The target was a T9SS type A sorting domain-containing protein from Ignavibacteriota, and the sequence used may be just one domain of it. The binder was a minibinder of 66 residues.

Target sequence: MVAGFEQINEQAIRDTLASRCLNWLSENVVGIDDQGSLPLAFDLKQNYPNPFNPSTKIAFTLSEKSLTTLKVYDILGNEIITLINEEKPAGTYEVNFDASKLSSGVYLYKLQSNGLVQTRKMLMLK

Starting binder: GPSSSENEKIFEALLESVKAIKNNEKPTKEQKEYQLDILAEAADDYIPDEEMKEAFKEIVERMMEQ

Computed backbone of the complex, before any changes:
């Protein structure tokens, strides 16, 4: 049976998407030697749950070993807590933050490592 | 979407942050503007009702004019 124009078009689309995924994997796999996974970037993820009450999880990835800080601030810029202040190897991390003693409101969390900085906001709702 | 009660809690929580900024004399004008910009972005993130979102942003704008 000769494939119709629509079937050929759909197959070409699927092949293109598969090729993009394979290219992404090959470009991102080069140089990994220990975890058998894709290369890591410096990335601070949005906390979840968000909004939260009274606890949330903050995840991040590090591309290389470096002194790393993760700090929480209120909207006024006052430091509330330092969740991480230590050297961390490259990897994926998750920490808990308990805001049970805090007021409802917007808080900021800032990841700093190897001269890189990312900041995100989160909403505490009692 | 969120319930009406949850929407009010979100709006009130963001307003408390605005009041904290307004009542704090320690930050410079530039620091207050930065803090208020964060709250305007938070309105976009957390307030689902467009009329409430715009009302909140107007409050933030008025504080920036001071």
């Amino acid at each position: 049976m000769v494939a119709g124009f629509e079937q050929i078009n759909e197959q070409a689309i699927r092949d293109t998407l598969a090729s993009r995924c394979l290219n992404w994997l090959s470009e991102n796999v080069v140089g990994i030697d220990d975890q058998g996974s894709l290369p890591l970037a410096f990335d601070l993820k949005q906390n979840y749950p968000n909004p939260f009450n009274p606890s949330t999880k903050i995840a991040f990835t590090l591309s290389e070993k470096s002194l790393t800080t993760l700090k929480v601030y209120d909207i006024l810029g006052n430091e509330i807590i330092t969740l991480i202040n230590e050297e961390k190897p490259a990897g994926t991390y998750e920490v808990n933050f308990d805001a049970s003693k805090l007021s409802s409101g917007v808080y900021l969390y800032k990841l700093q490592s190897n001269g890189l900085v990312q900041t995100r906001k989160m909403l505490m709702l009692k | 979407g969120p319930s009406s009660s949850e929407n009010e809690k979100i709006f009130e929580a963001l307003l408390e942050s605005v009041k904290a900024i307004k009542n704090n004399e320690k930050p410079t004008k530039e620091q207050k503007e930065y803090q208020l910009d964060i709250l305007a972005e938070a309105a976009d993130d957390y307030i689902p009702d467009e009329e409430m979102k715009e009302a909140f942003k107007e409050i933030v704008e008025r504080m920036m004019e001071q």

The site combined hydrophobic strand residues of the target (Val106, Leu108 and Leu123) with nearby loops bearing Asn50, Pro51, Ile75, Leu76 and Leu125. Target Lys121 added a positive charge. The binder laid its first two helices against this surface.

All structures and binding outcomes here were computed predictions, not measurements. A script chose the mutations, and each mutant was made from and compared with the running best, initially the starting binder. Mutated positions always belong to the binder.

## Mutant 1

Changing lysine 19 to glutamate and tyrosine 46 to histidine made the modelled interface deteriorate. On the second helix, Tyr46 had rested against target Asn50, Pro51 and Leu123, hydrogen bonding to Asn50 and the Leu123 backbone. The shorter histidine kept the packing without those bonds. Position 19 made no lasting contact, though its charge reversal may also have mattered.

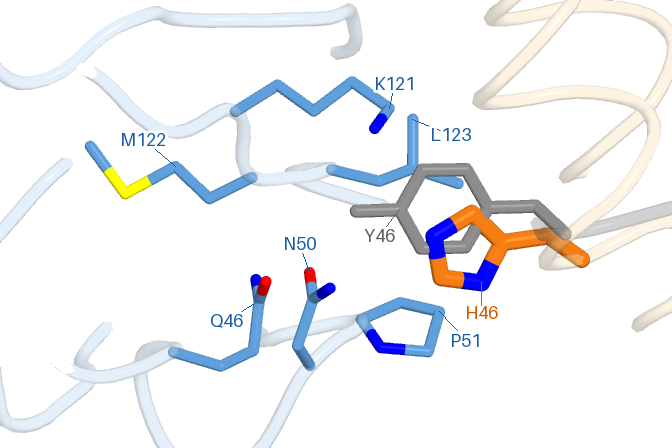
Tyrosine 46 to histidine near target Asn50, Pro51 and Leu123, with the old side chain gray, the new one orange and target residues blue. Here and below, any dashes link polar atoms that lie close in one sampled model; the description keeps to bonds found in a majority of the models.

## Mutant 2

With alanine 13 to arginine and isoleucine 21 to phenylalanine, the binder was predicted to bind far more weakly. On the first helix, Ala13 had touched target Ser104, and Ile21 had met target Ile75 and Leu76. The mutant could not be placed reliably, so crowding by either larger side chain was only a possibility.

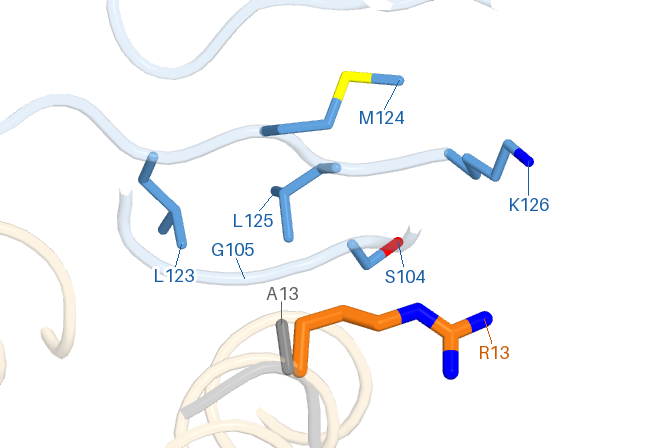
Alanine 13 to arginine, overlaid on the earlier pose near target Ser104, Gly105 and Leu125.

## Mutant 3

Leucine 14 to glutamate and isoleucine 21 to glutamate caused a large deterioration in the modelled interface. No dependable binding arrangement emerged. Leu14 had grazed target Val106 and Leu123, while Ile21 had covered target Ile75 and Leu76. Burying a carboxylate is costly, so these hydrophobic surroundings probably suited glutamate poorly.

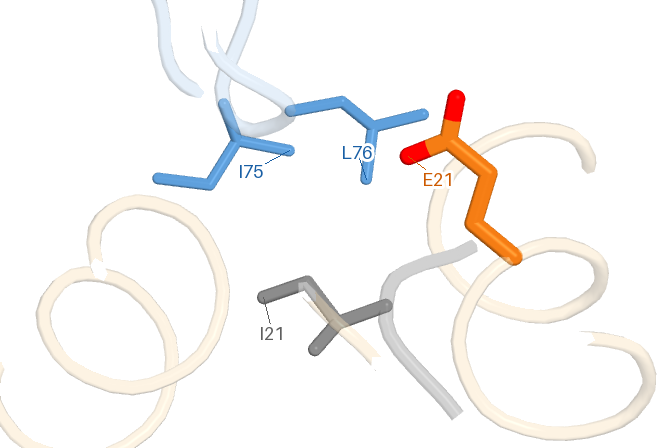
Isoleucine 21 to glutamate, overlaid on the earlier pose beside target Ile75 and Leu76.

## Mutant 4

The mutant carrying isoleucine 38 to methionine and tyrosine 46 to glutamine was predicted to bind much more weakly. On the second helix, Ile38 had touched target Ile75 and Leu108; methionine exchanged Ile75 for Lys121. Gln46 still met target Pro51 and Leu123 but lacked the tyrosine's hydrogen bonds. Binder Asp45 also lost its salt bridge to target Lys121, so the damage may have been shared.

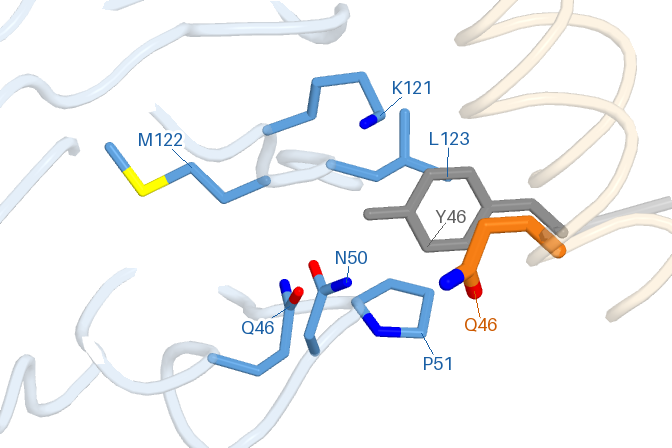
Tyrosine 46 to glutamine near target Asn50, Pro51 and Leu123.

## Mutant 5

After leucine 39 to methionine and glutamate 41 to proline, the modelled interface deteriorated. Met39 preserved the leucine's contacts with target Ile75 and Val106, whereas Pro41 gave up the salt bridge to target Lys121. Proline also disrupts helical hydrogen bonding, making it the likelier cause.

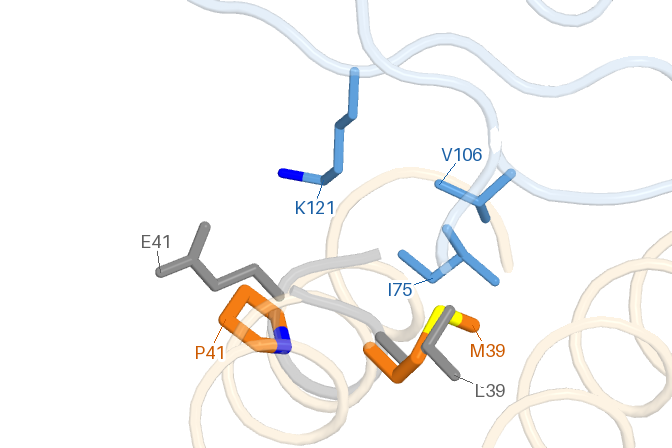
Leucine 39 to methionine and glutamate 41 to proline, with target Ile75, Val106 and Lys121.

## Mutant 6

Isoleucine 10 to asparagine, paired with tyrosine 46 to isoleucine, left the binder predicted to bind far more weakly. Its position on the target became uncertain. Ile10 had lain against target Leu123 and Leu125, and Tyr46 had also touched Leu123. A polar amide at one position and a missing ring at the other plausibly undermined the same patch.

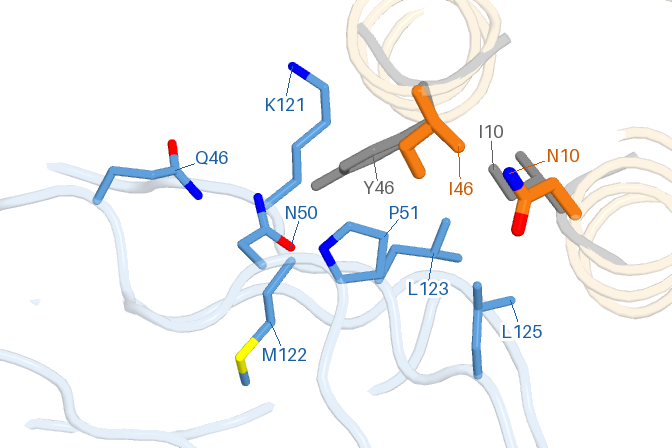
Tyrosine 46 to isoleucine and isoleucine 10 to asparagine, overlaid on the earlier pose near target Pro51, Leu123 and Leu125.

## Mutant 7

Combining glutamine 35 to leucine with isoleucine 38 to alanine made the modelled interface deteriorate sharply. Gln35 had leaned on target Ile75 and Leu76 and hydrogen bonded to the Leu76 backbone. Leucine, whose side chain cannot form that bond, only brushed them, and Ala38 no longer reached the target. The Glu41 salt bridge vanished too, suggesting that the second helix had loosened.

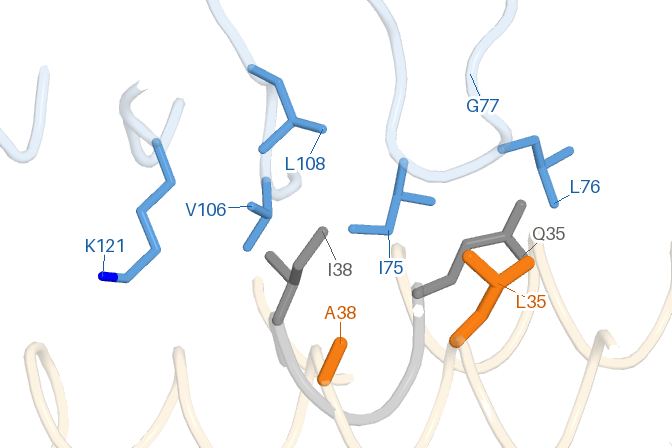
Glutamine 35 to leucine and isoleucine 38 to alanine near target Ile75, Leu76 and Leu108.

## Mutant 8

Far weaker binding was predicted for isoleucine 38 to tyrosine with tyrosine 46 to serine. Tyr38 left target Ile75 and lay against Leu108, Thr119 and Lys121, while little Ser46 only skimmed target Pro51 and Leu123. Binder Leu39 lost target Ile75 and Val106. New contacts along the first helix apparently could not compensate.

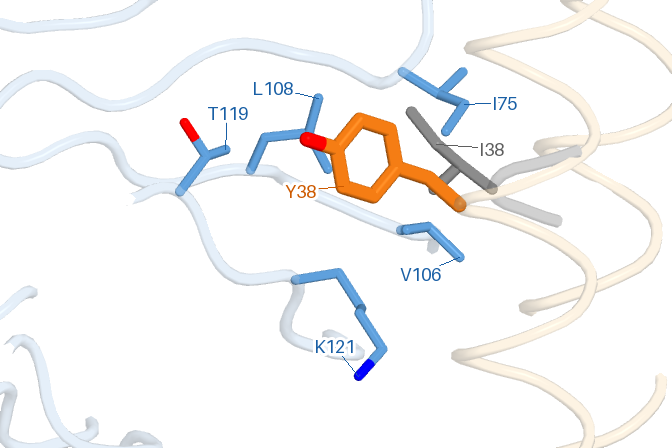
Isoleucine 38 to tyrosine among target Ile75, Leu108, Thr119 and Lys121.

## Mutant 9

This mutant combined lysine 9 to tryptophan, isoleucine 21 to histidine and alanine 42 to tyrosine, and its modelled interface deteriorated greatly. Previously, Lys9 had grazed target Leu125 and Lys126, Ile21 had met target Ile75 and Leu76, and Ala42 had touched target Lys121. Any of the new rings might have fitted badly, but without a trustworthy pose none could be singled out.

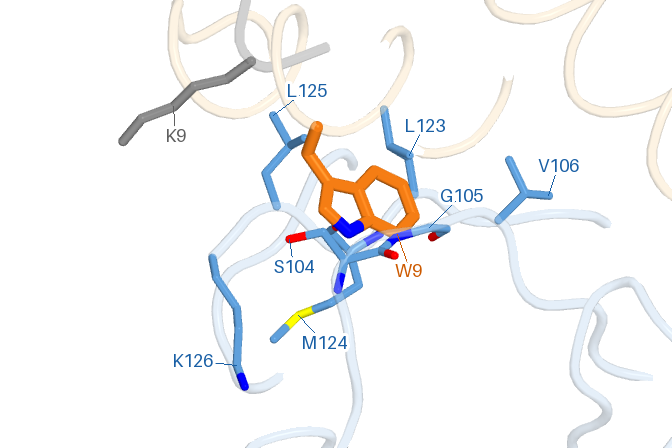
Lysine 9 to tryptophan, overlaid on the earlier pose near target Leu125 and Lys126.

## Mutant 10

With isoleucine 21 to valine and glutamine 35 to arginine, the modelled interface improved. Val21 kept target Ile75 but released Leu76. Arg35, like the glutamine, touched both and hydrogen bonded to the Leu76 backbone; its long chain and polar tip suited that dual role. Binder Leu14 and Ser17 gained packing against target Leu123 and Val106 respectively, perhaps because the first helix sat closer. Both mutations entered the running best.

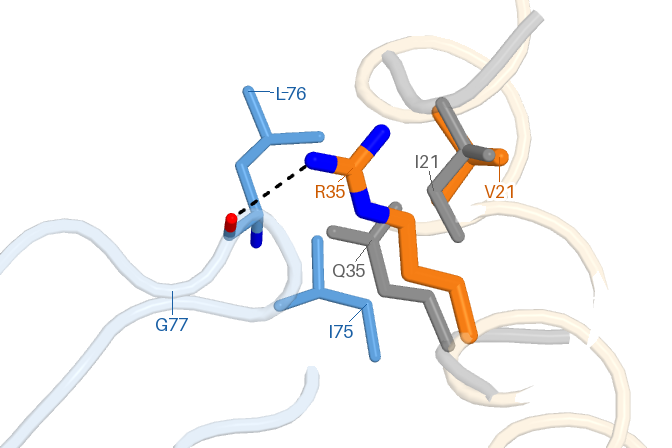
Glutamine 35 to arginine and isoleucine 21 to valine beside target Ile75, Leu76 and Gly77.

## Mutant 11

Asparagine 24 to aspartate and tyrosine 46 to histidine left predicted binding about the same, and neither was carried forward. In the loop after the first helix, Asp24 touched target Leu76 as asparagine had. His46 again kept the packing without the hydrogen bonds. Either those bonds were dispensable here or other changes, such as binder Ser17 reaching target Ile75, offset their loss.

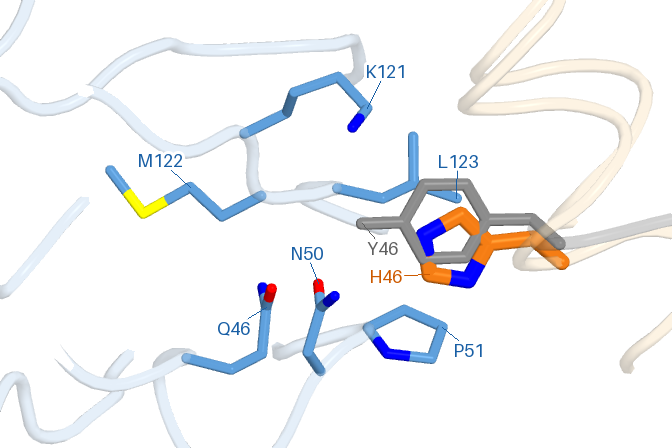
Tyrosine 46 to histidine beside target Asn50, Pro51 and Leu123.

## Mutant 12

The modelled interface held roughly level after lysine 9 to arginine and glutamate 25 to glycine, so the running best stayed. Where lysine had only brushed target Leu125, arginine lay against it and hydrogen bonded to the backbones of Leu125 and Lys126. Loop position 25 stayed clear of the target. Added bonds evidently did not guarantee a gain, though glycine's flexibility might have masked one.

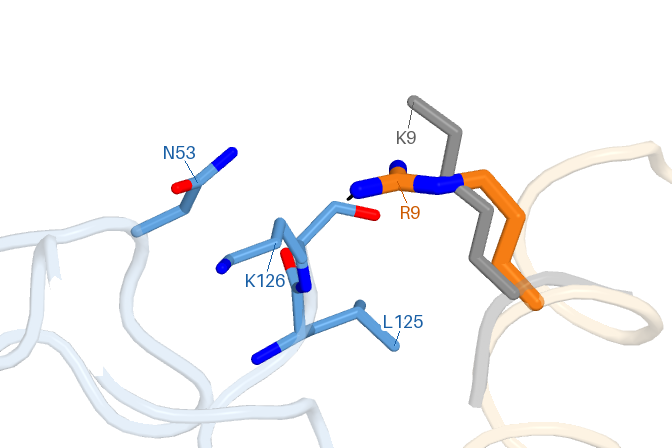
Lysine 9 to arginine near target Asn53, Leu125 and Lys126.

## Mutant 13

Tyrosine 46 to histidine, this time with arginine 62 to glutamate, was predicted to bind much more weakly. His46 again lacked the hydrogen bonds, and the packing that binder Leu14 and Ser17 had gained disappeared. Position 62, on the third helix, made no steady contact. Since histidine had been tolerated in mutant 11, the charge reversal may have contributed indirectly.

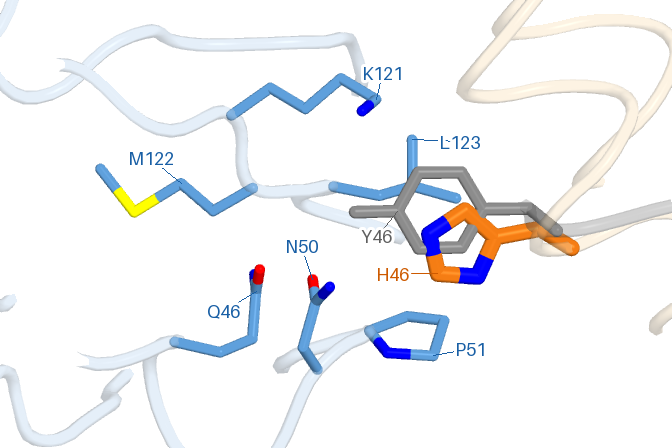
Tyrosine 46 to histidine with target Asn50, Pro51 and Leu123.

## Mutant 14

Alanine 42 to valine and aspartate 44 to glutamate brought a steep deterioration in the modelled interface. Val42 added target Val106 and Leu123 to the alanine's Lys121 contact, while position 44 remained uninvolved. However, Asp45 lost its salt bridge and Tyr46 its bond to the target backbone. The branched valine may have wedged the helix away.

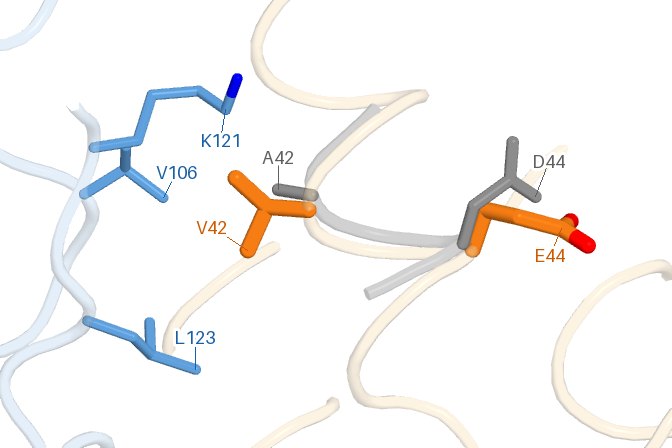
Alanine 42 to valine and aspartate 44 to glutamate, with target Val106, Lys121 and Leu123.

## Mutant 15

Upon changing arginine 35 to methionine and alanine 42 to tyrosine, the binder was predicted to bind far more weakly. No convincing complex was found. Methionine's side chain could not reproduce the hydrogen bond to target Leu76, and tyrosine probably needed more room than Ala42 had occupied beside target Lys121.

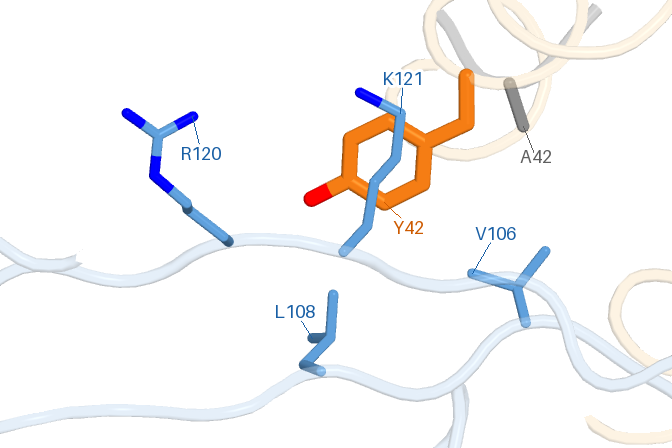
Alanine 42 to tyrosine, overlaid on the earlier pose near target Val106, Leu108 and Lys121.

## Mutant 16

The modelled interface deteriorated severely with arginine 35 to alanine and tyrosine 46 to glycine. The binder had no reliable placement. These truncations removed the side chains that had gripped target Leu76 at one end of the site and Asn50 and Pro51 at the other, probably leaving the second helix poorly anchored.

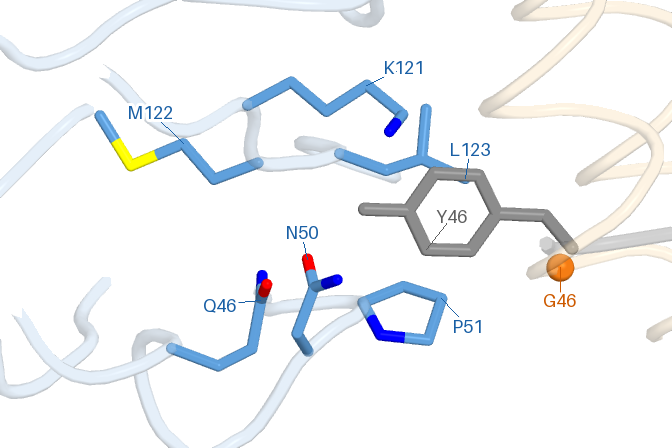
Tyrosine 46 to glycine near target Asn50, Pro51 and Leu123.

## Mutant 17

Lysine 9 to arginine, serine 17 to glutamine and alanine 20 to leucine gave a binder predicted to bind more tightly. Arg9 gained packing against target Leu125 and a bond to the Lys126 backbone. Gln17 retained the serine's packing and backbone hydrogen bond at target Val106 while extending to Ile75 and Gly105. Leu20, like alanine, made only glancing contact, and Tyr46 lost its bond to target Leu123. Glutamine's reach was a plausible contributor, though never tested alone. This became the running best.

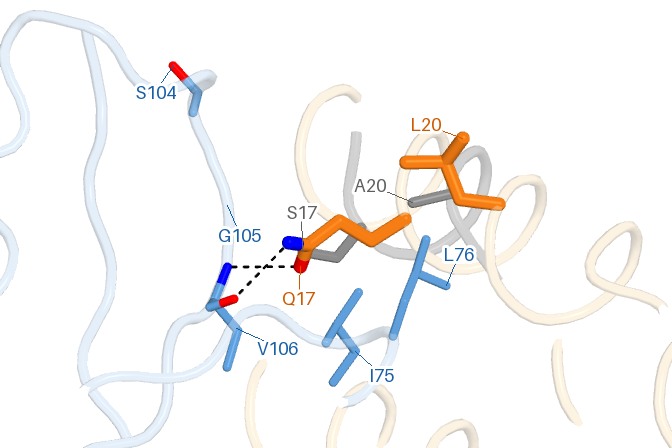
Serine 17 to glutamine and alanine 20 to leucine near target Ile75, Leu76, Gly105 and Val106.

## Mutant 18

Following asparagine 24 to aspartate and methionine 64 to lysine, the modelled interface improved. Asn24 had by now only grazed target Leu76; Asp24 settled against it, as did binder Leu20. Position 64, on the third helix, made no persistent contact. Closer coverage of Leu76 may have helped, though credit could not be divided between the mutations. Both joined the running best.

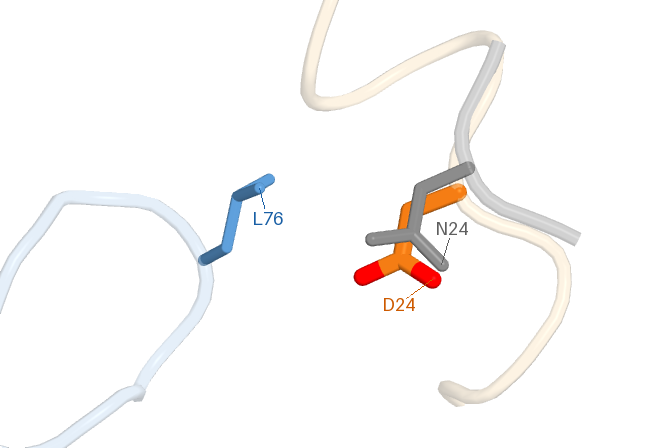
Asparagine 24 to aspartate beside target Leu76.

## Mutant 19

Isoleucine 38 to valine with alanine 42 to arginine was predicted to bind far more weakly. Val38 retained only a faint contact with target Ile75. Arg42 reached target Ile75 and Leu108 and formed new hydrogen bonds, but the whole binder shifted. Gln17, Leu20 and Val21 lost their respective packing against target Val106, Leu76 and Ile75, suggesting that the arginine fitted only at the first helix's expense.

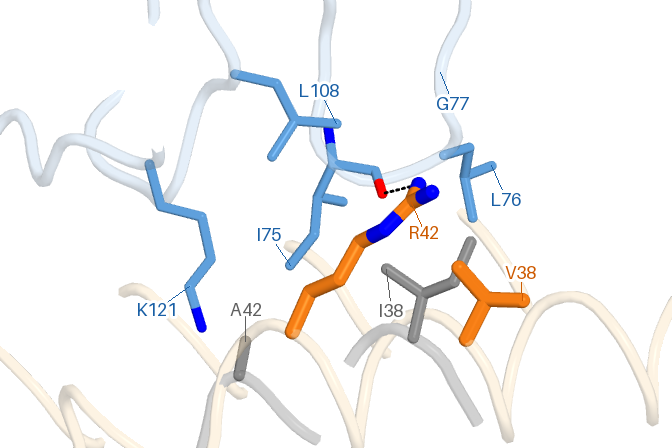
Alanine 42 to arginine and isoleucine 38 to valine near target Ile75, Leu108 and Lys121, with the old binder overlaid on the new pose.

## What the target wanted

Mutant 18 was the overall best, with a confidently modelled interface, and was predicted to bind far more tightly than the start. It had acquired Arg9, Gln17, Leu20, Val21, Asp24, Arg35 and Lys64.

Final binder: GPSSSENERIFEALLEQVKLVKNDEKPTKEQKEYRLDILAEAADDYIPDEEMKEAFKEIVERMKEQ

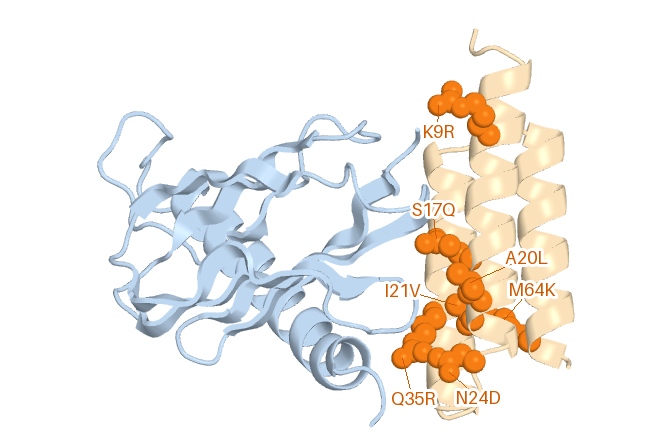
The final complex, with the target pale blue, the binder pale orange and side chains differing from the start as orange spheres.

The predictions favored aliphatic binder residues over the target's hydrophobic patches: Ile10 against Leu123 and Leu125, and Leu20, Val21, Ile38 and Leu39 around Ile75, Leu76 and Val106. They also favored long side chains able both to pack and to hydrogen bond, with binder Gln17 at target Val106 and Arg35 at target Leu76. In the final model, Arg35 also formed a salt bridge with target Glu6, and binder Gln31 and Tyr34 touched that same N-terminal stretch.

Binder Glu41 and Asp45 supplied acidic partners for target Lys121. Position 46 was best served by tyrosine against target Asn50 and Pro51, with histidine tolerated only once. Although mutations always came in combinations, the predictions argued against enlarging Ala13 or Ala42, replacing Ile38, removing the polar tip at 35, putting proline in the second helix, or placing charged or aromatic residues at 21.